A methionine in a short loop lay at the centre of the binding site on the T9SS C-terminal target domain-containing protein from Flavobacteriaceae, beside a leucine and a patch of largely nonpolar strand residues. Every structure described here was a computational estimate, as was every gain, loss or lack of change, and none was measured.

Target sequence: MKQKYILYILFSLFISVSGIAQEKKNTSTKTDGIEGLQIFPNPVTNGRIYISTDQNSNSREVEIYDMLGKKVYEVTLYGNNKEINISNLNPGIYLIKVKENNTSATRKLVIK

Starting nanobody (VHH) sequence: EVQLVESGGGLVQPGGSLRLSCVGSGRSLEYFILGWYRQAPGQEPEFLARILFTGITQYADSVKGRFTISRDLAKSTVYLQMDYLKPEDTAVYYCNAYDITESENAWGQGTQVTVSS

Predicted starting complex, target first:
Amino acid sequence: MKQKYILYILFSLFISVSGIAQEKKNTSTKTDGIEGLQIFPNPVTNGRIYISTDQNSNSREVEIYDMLGKKVYEVTLYGNNKEINISNLNPGIYLIKVKENNTSATRKLVIK
Amino acid sequence: EVQLVESGGGLVQPGGSLRLSCVGSGRSLEYFILGWYRQAPGQEPEFLARILFTGITQYADSVKGRFTISRDLAKSTVYLQMDYLKPEDTAVYYCNAYDITESENAWGQGTQVTVSS
């Protein structure tokens, strides 16, 4: 009886992550990188960073995560908009993820 | 997708030590939060230790001072050194890797640790 509940808990965790995220990721986002991706300046000191790529895209999604895994910033950039304002984020080490044309890339971001 | 395989479990006497290993494959573990959990029969799963992508470690109070998490990114491996083992440490031990930017967990199949005379 108790082992059955343990299996449900572990099974639920595995199924939730694998079924939802993997299927969506496999059909909508590839993780093999973005050609010509530049994220600068890094380290950033004035709260403004610029994101450029080689591809002509209608939109570009940007997400920033703290070291505990919490998403602390999210924006979609349209057209030729390359600038994001992150002056509200505290100094520290972050991960920044850029999604464009069903591909994505992640970089370490240092905010000073 | 990351696949995790634990090893190093077994039978050990009270006061003894074990070192668990968890080898990841498929992707680099560089931007993951890596951790160890355990579950004894009939008990809720228990967090033990984690290591953040920056290298900072965190421990549950129940194992602080006895257990040490570490990693070797070049070998795609995370370790749990367990010292001064007690019968209440008997459980199946699971490795976890949390992909921060995909918000996805990977779990190993578990390795049994039994602490008994």

Residues were numbered sequentially along each chain, not by an antibody scheme. In the starting model, binder CDR2 residues L52, F53, T54 and I56 surrounded that methionine, target M67. In CDR1, Y31 lay against target L95 and T106, and I33 against target L68. In CDR3, I100, T101 and E102 together covered target Y65, G69, L95 and K97, with a salt bridge from E102 to K97. Each mutant was made from the best design so far, the incumbent, and compared with it.

The first mutant combined I to L at position 100 with T to S at position 101, and it ranked far worse. Binder I100 had rested on target Y65, G69 and L95, while T101 had contacted target Y65, L95 and K97, with backbone hydrogen bonds to Y65 and K97. The mutant could not be placed reliably. Both mutations removed beta branching, which may have shaped CDR3, but their effects were not separable.

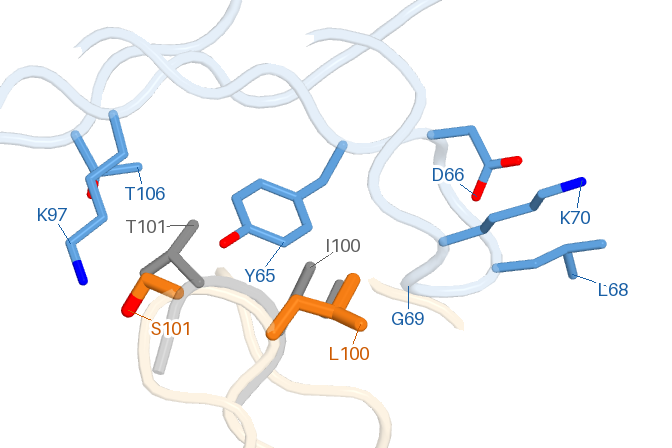
I to L at position 100 and T to S at position 101 on the earlier pose, with old side chains gray, new ones orange and target residues, including Y65, G69 and K97, blue. Throughout, dashed lines are the polar contacts of just the one model drawn; a bond that most other predictions lack is treated as absent in the text.

Changing I to L at position 56 left the ranking about the same, and the incumbent stayed. The isoleucine had packed against target M67, whereas the leucine only grazed it in a shifted pose, suggesting that this CDR2 contact contributed little.

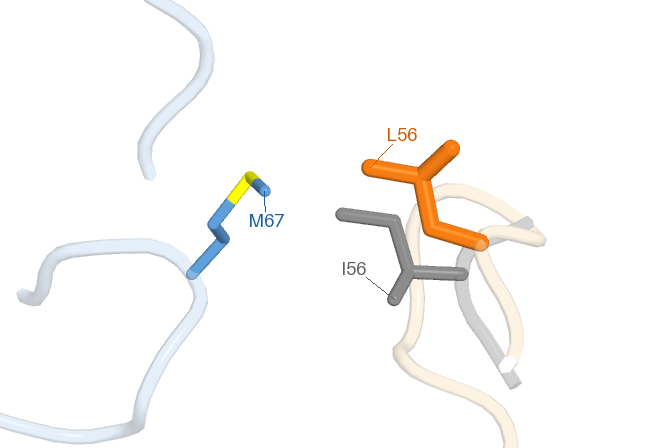
I to L at position 56, beside target M67.

With T to W at position 54, the design ranked far worse. The small CDR2 threonine had fitted against target M67 and I93, and no dependable pose emerged with tryptophan. The indole was probably too bulky for that space.

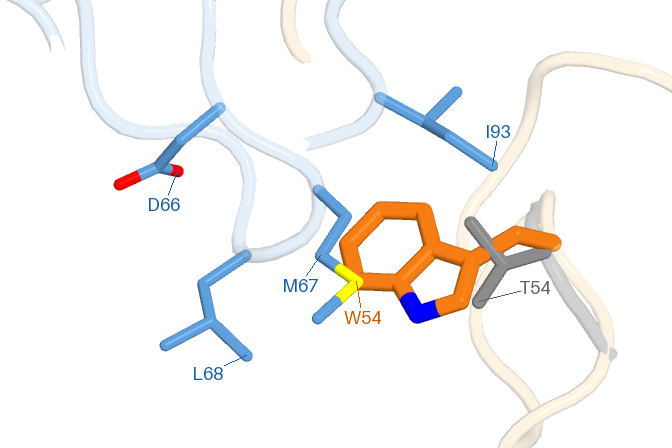
T to W at position 54 on the earlier pose, near target M67 and I93.

The mutation I to Q at position 100 also ranked far worse. Isoleucine had supplied a nonpolar surface to target Y65, G69 and L95, and the mutant's placement was uncertain. Burying an amide there would plausibly cost hydration without adequate hydrogen bonds in return.

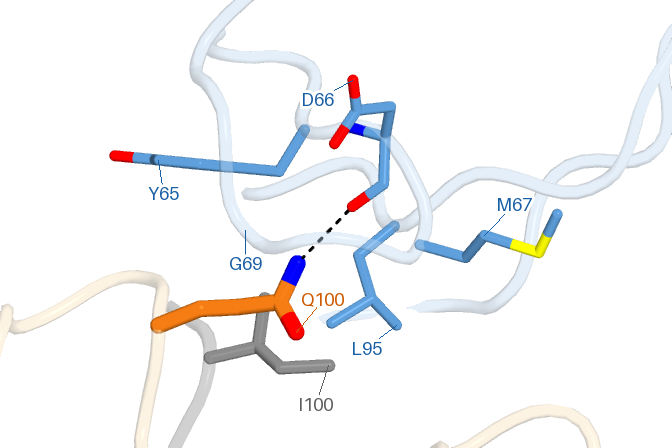
I to Q at position 100, with target Y65, G69 and L95.

Pairing L to W at position 52 with T to L at position 54 gave a mutant that ranked far worse. Binder L52 had contacted target M67 and L68, and T54 had contacted target M67 and I93. No convincing complex was predicted. Enlarging both side chains may have crowded the target loop, although either could have been responsible.

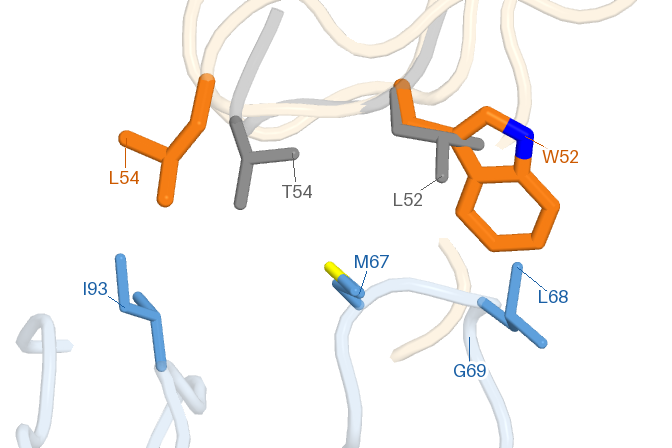
L to W at position 52 and T to L at position 54 on the earlier pose, near target M67, L68 and I93.

On its own, L to T at position 52 ranked far worse. The leucine's packing against target M67 and L68 gave way to an unresolved pose. Threonine, being shorter and more polar, probably covered these hydrophobic side chains poorly.

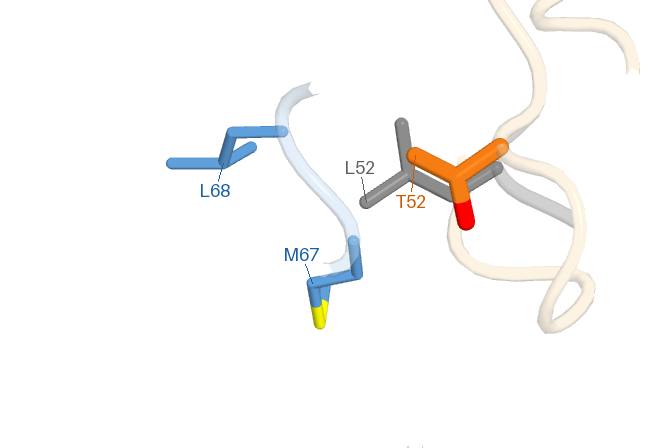
L to T at position 52, beside target M67 and L68.

A mutant carrying L to F at position 52 and Y to F at position 98 ranked about level with the incumbent and was not kept. The pose moved, but F52 met target M67 and L68 as leucine had. In CDR3, residue 98 only brushed target G69, with or without its hydroxyl. A phenyl ring thus appeared to be tolerated at position 52.

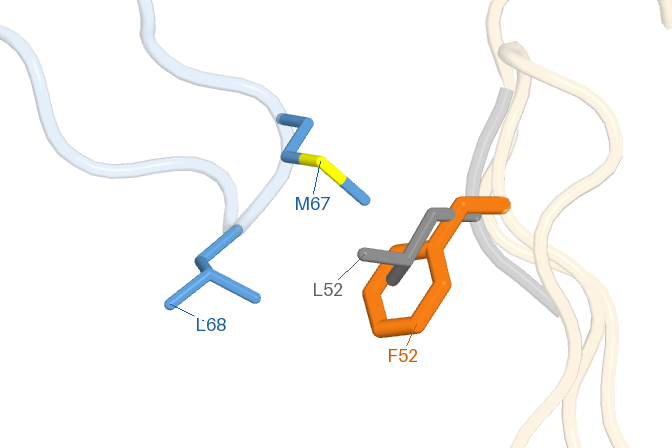
L to F at position 52, beside target M67 and L68.

Together, T to S at position 101 and E to A at position 104 ranked worse. Binder T101 had lain against target Y65, L95 and K97, and E104 against target A21, while the mutant had no trustworthy pose. Losing either the threonine methyl or most of the glutamate side chain could have loosened the fit of CDR3.

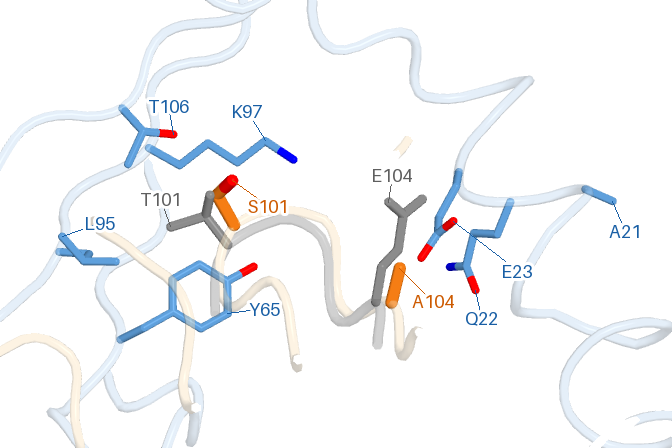
T to S at position 101 and E to A at position 104, with target A21, Y65, L95 and K97.

The combination of E to D at position 104 and N to M at position 105 likewise ranked worse. The original CDR3 residues had touched target A21 and V17, respectively, near the target's amino terminus. Their replacements could not be positioned with confidence, so the contacts left the cause open.

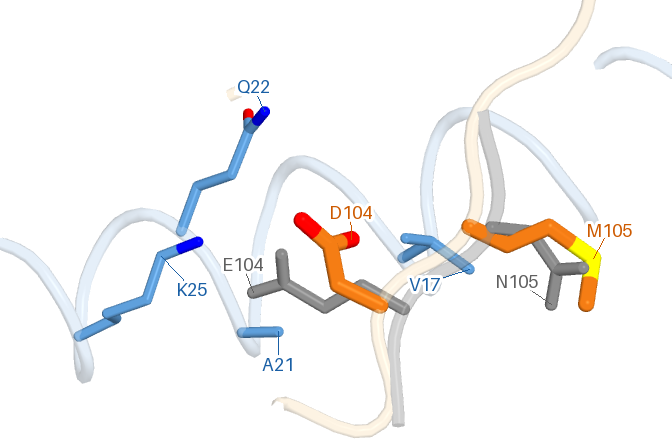
E to D at position 104 and N to M at position 105 on the earlier pose, near target V17 and A21.

After F to W at position 53, the design ranked worse. Binder F53 had reached from target M67 in the loop to I93, Y94 and L95 in the strand. Tryptophan yielded no settled arrangement, suggesting that ring size and shape mattered beyond aromatic character.

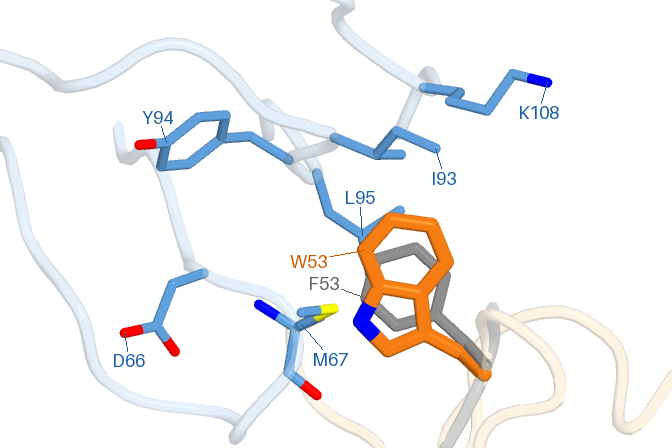
F to W at position 53 on the earlier pose, near target M67, I93, Y94 and L95.

Introducing L to F at position 52 with N to R at position 96 produced a mutant that ranked better and became the incumbent. In a shifted pose, F52 retained the packing on target M67 and L68. Residue 96, at the base of CDR3, had no consistent target contact before or after. Because F52 had earlier appeared in a neutral pair, arginine may have helped indirectly, but neither mutation was tested alone.

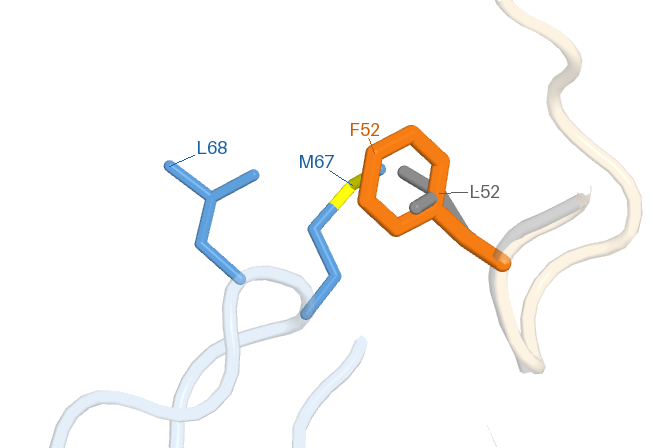
L to F at position 52, with the old binder laid onto the new pose beside target M67 and L68.

Next, Y to F at position 31 ranked better and was carried forward. Both CDR1 rings lay against target L95, T106 and K108, although the pose changed. Removing the hydroxyl may have suited the nonpolar surface formed by the leucine, the threonine methyl and the lysine's hydrocarbon stem.

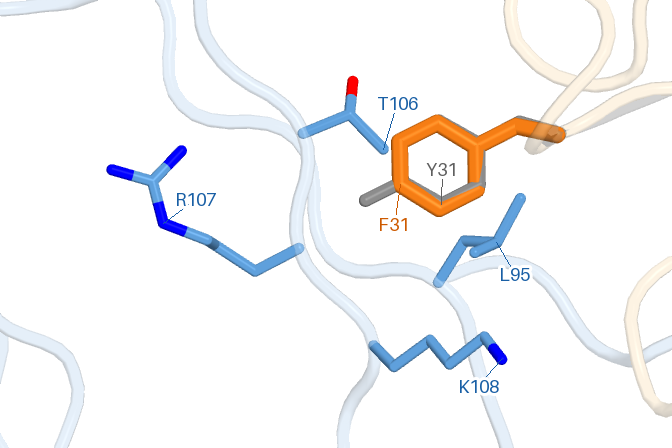
Y to F at position 31, with the old binder laid onto the new pose near target L95, T106 and K108.

The mutant with I to N at position 100 ranked far worse. The incumbent's isoleucine still sat on target Y65, G69 and L95, whereas asparagine left the complex poorly defined. As with glutamine, a polar amide seemed unsuited to this patch.

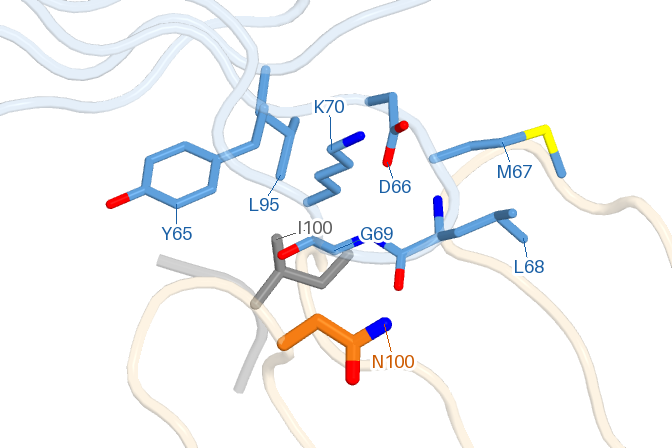
I to N at position 100 on the earlier pose, near target Y65, G69 and L95.

Mutating T to Q at position 101 made the design rank far worse. Threonine had packed against target Y65, L95 and K97 and formed a backbone hydrogen bond to K97. In the altered pose, glutamine instead touched and hydrogen bonded to target T106. The new bond apparently did not repay the loss of the compact residue's contacts.

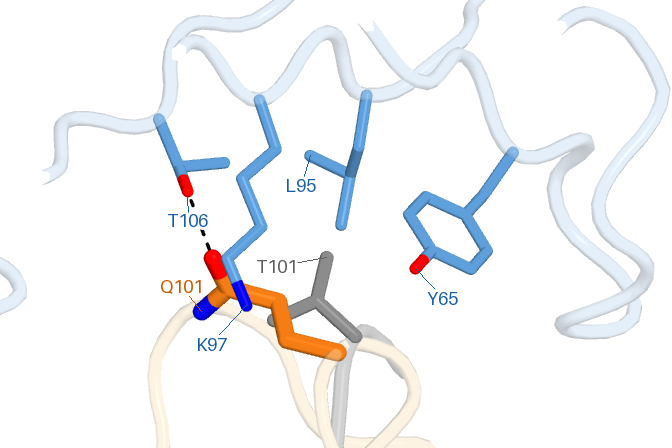
T to Q at position 101, with target Y65, L95, K97 and T106.

With F to S at position 32, the mutant ranked better and replaced the incumbent. Neither residue at this CDR1 position engaged the target steadily, so direct contacts did not explain the gain. The pose shifted, perhaps because the smaller side chain let the loop settle differently.

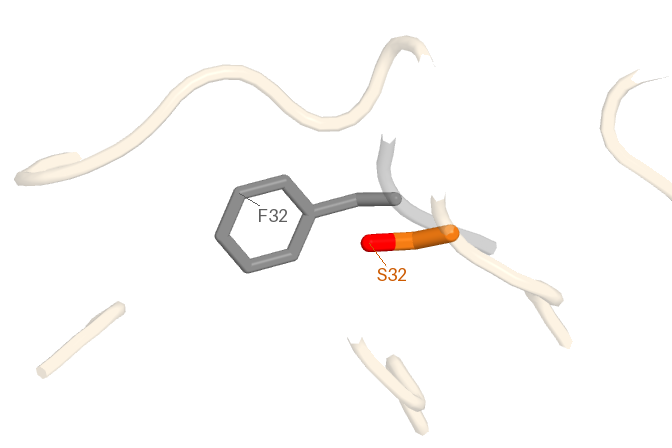
F to S at position 32, with no target residue close enough to be drawn.

A mutant bearing F to V at position 52 and S to T at position 103 ranked far worse. Where F52 had covered target M67 and L68, valine scarcely reached them in a changed pose. CDR3 residue 103 made no persistent contact in either form. Lost packing at position 52 was the likelier cause, in line with the earlier threonine there, though it was not isolated.

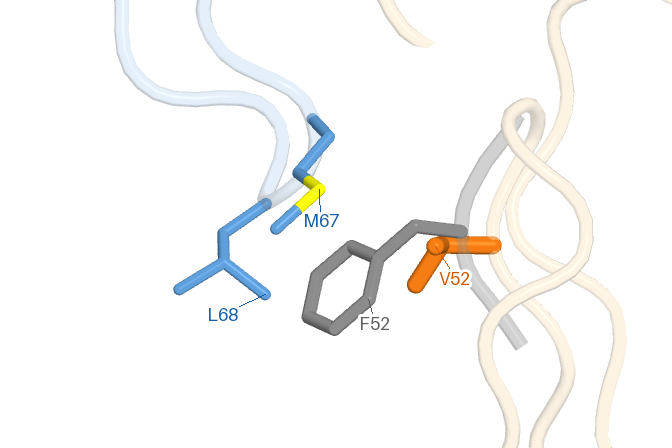
F to V at position 52, beside target M67 and L68.

Tried again in the newer incumbent, F to W at position 53 ranked far worse. Tryptophan kept the contacts with target M67, I93, Y94 and L95, reached target K108 and hydrogen bonded to the M67 backbone. However, the binder moved, its T54 left target I93, and its R96 and N105 met target F14. The larger ring may have displaced CDR2, a cost that added contacts did not offset.

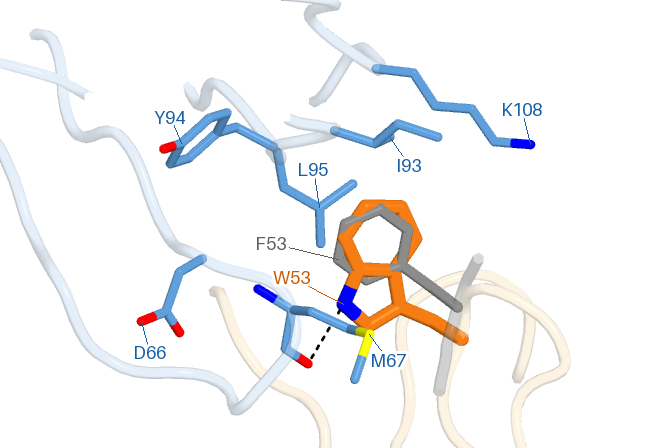
F to W at position 53, with target M67, I93, Y94, L95 and K108.

The pair R to H at position 50 and T to P at position 101 ranked better, and both were retained. CDR2 residue 50 had no stable target contact either way. As the pose adjusted, P101 kept the packing on target L95 and the backbone hydrogen bond to K97, and exchanged packing on target Y65 and K97 for T106. Proline can still accept a hydrogen bond through its carbonyl and may have stiffened CDR3, but the credit could not be assigned to either mutation.

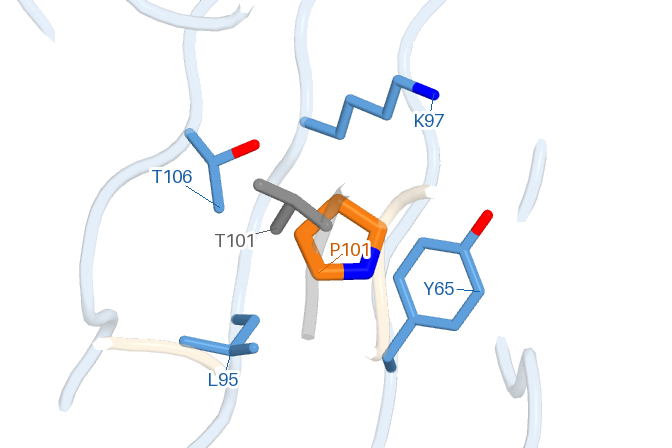
T to P at position 101, with target Y65, L95, K97 and T106.

Combining F to S at position 31 with F to W at position 52 gave a design that ranked far worse. Binder F31 had covered target L95 and T106, and F52 had covered target M67 and L68. No reliable pose remained. Serine removed a nonpolar ring while tryptophan added bulk beside the target loop, and either could have spoiled the fit.

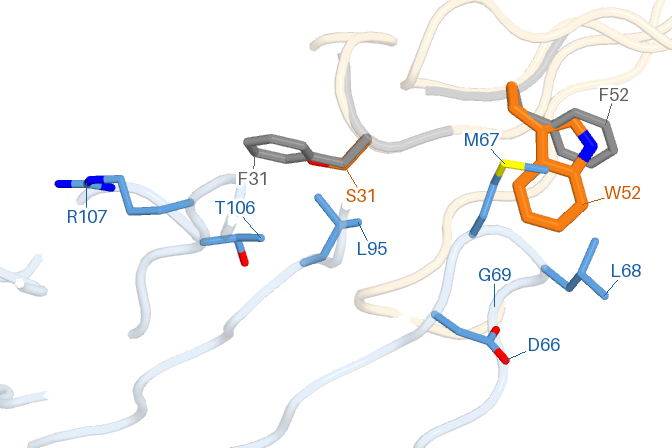
F to S at position 31 and F to W at position 52 on the earlier pose, near target M67, L68, L95 and T106.

The best design overall carried F31, S32, H50, F52, R96 and P101 in place of the starting residues. It ranked far better than the start, and its interface was predicted with confidence.

Final nanobody sequence: EVQLVESGGGLVQPGGSLRLSCVGSGRSLEFSILGWYRQAPGQEPEFLAHIFFTGITQYADSVKGRFTISRDLAKSTVYLQMDYLKPEDTAVYYCRAYDIPESENAWGQGTQVTVSS

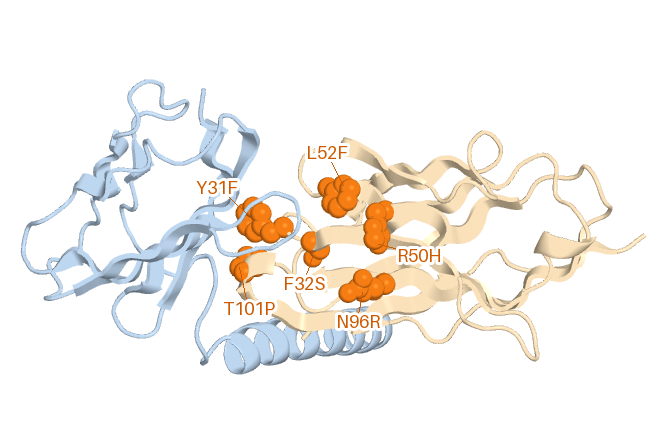
The whole final complex, with the target pale blue, the binder pale orange and side chains that differ from the start as orange spheres.

The predictions favored a closely fitted, mostly nonpolar surface over target M67 and L68 and the adjacent strand residues Y65, I93 and L95. In binder CDR2, this meant phenylalanine or leucine at position 52, phenylalanine at 53 and the small threonine at 54, while position 56 accepted either isoleucine or leucine. In CDR1, they favored phenylalanine at 31 against target L95 and T106. In CDR3, they favored isoleucine at 100 and a compact residue at 101, proline or threonine, that preserved the backbone hydrogen bond to target K97. Binder I33 against target L68 and the salt bridge from binder E102 to target K97 were present in the final model but were never varied. Nor was framework R71, which ended up near the like charge of target K108.

The predictions disfavored amides at position 100, glutamine at 101, short side chains at 52 and tryptophan at 53 or 54. Tryptophan at 52 and serine at 31 or 101 also fared poorly, though only ever alongside another mutation. New hydrogen bonds did not rescue mutants that disturbed the existing packing, whereas serine at position 32 showed that a residue without a steady target contact could still improve the computed ranking.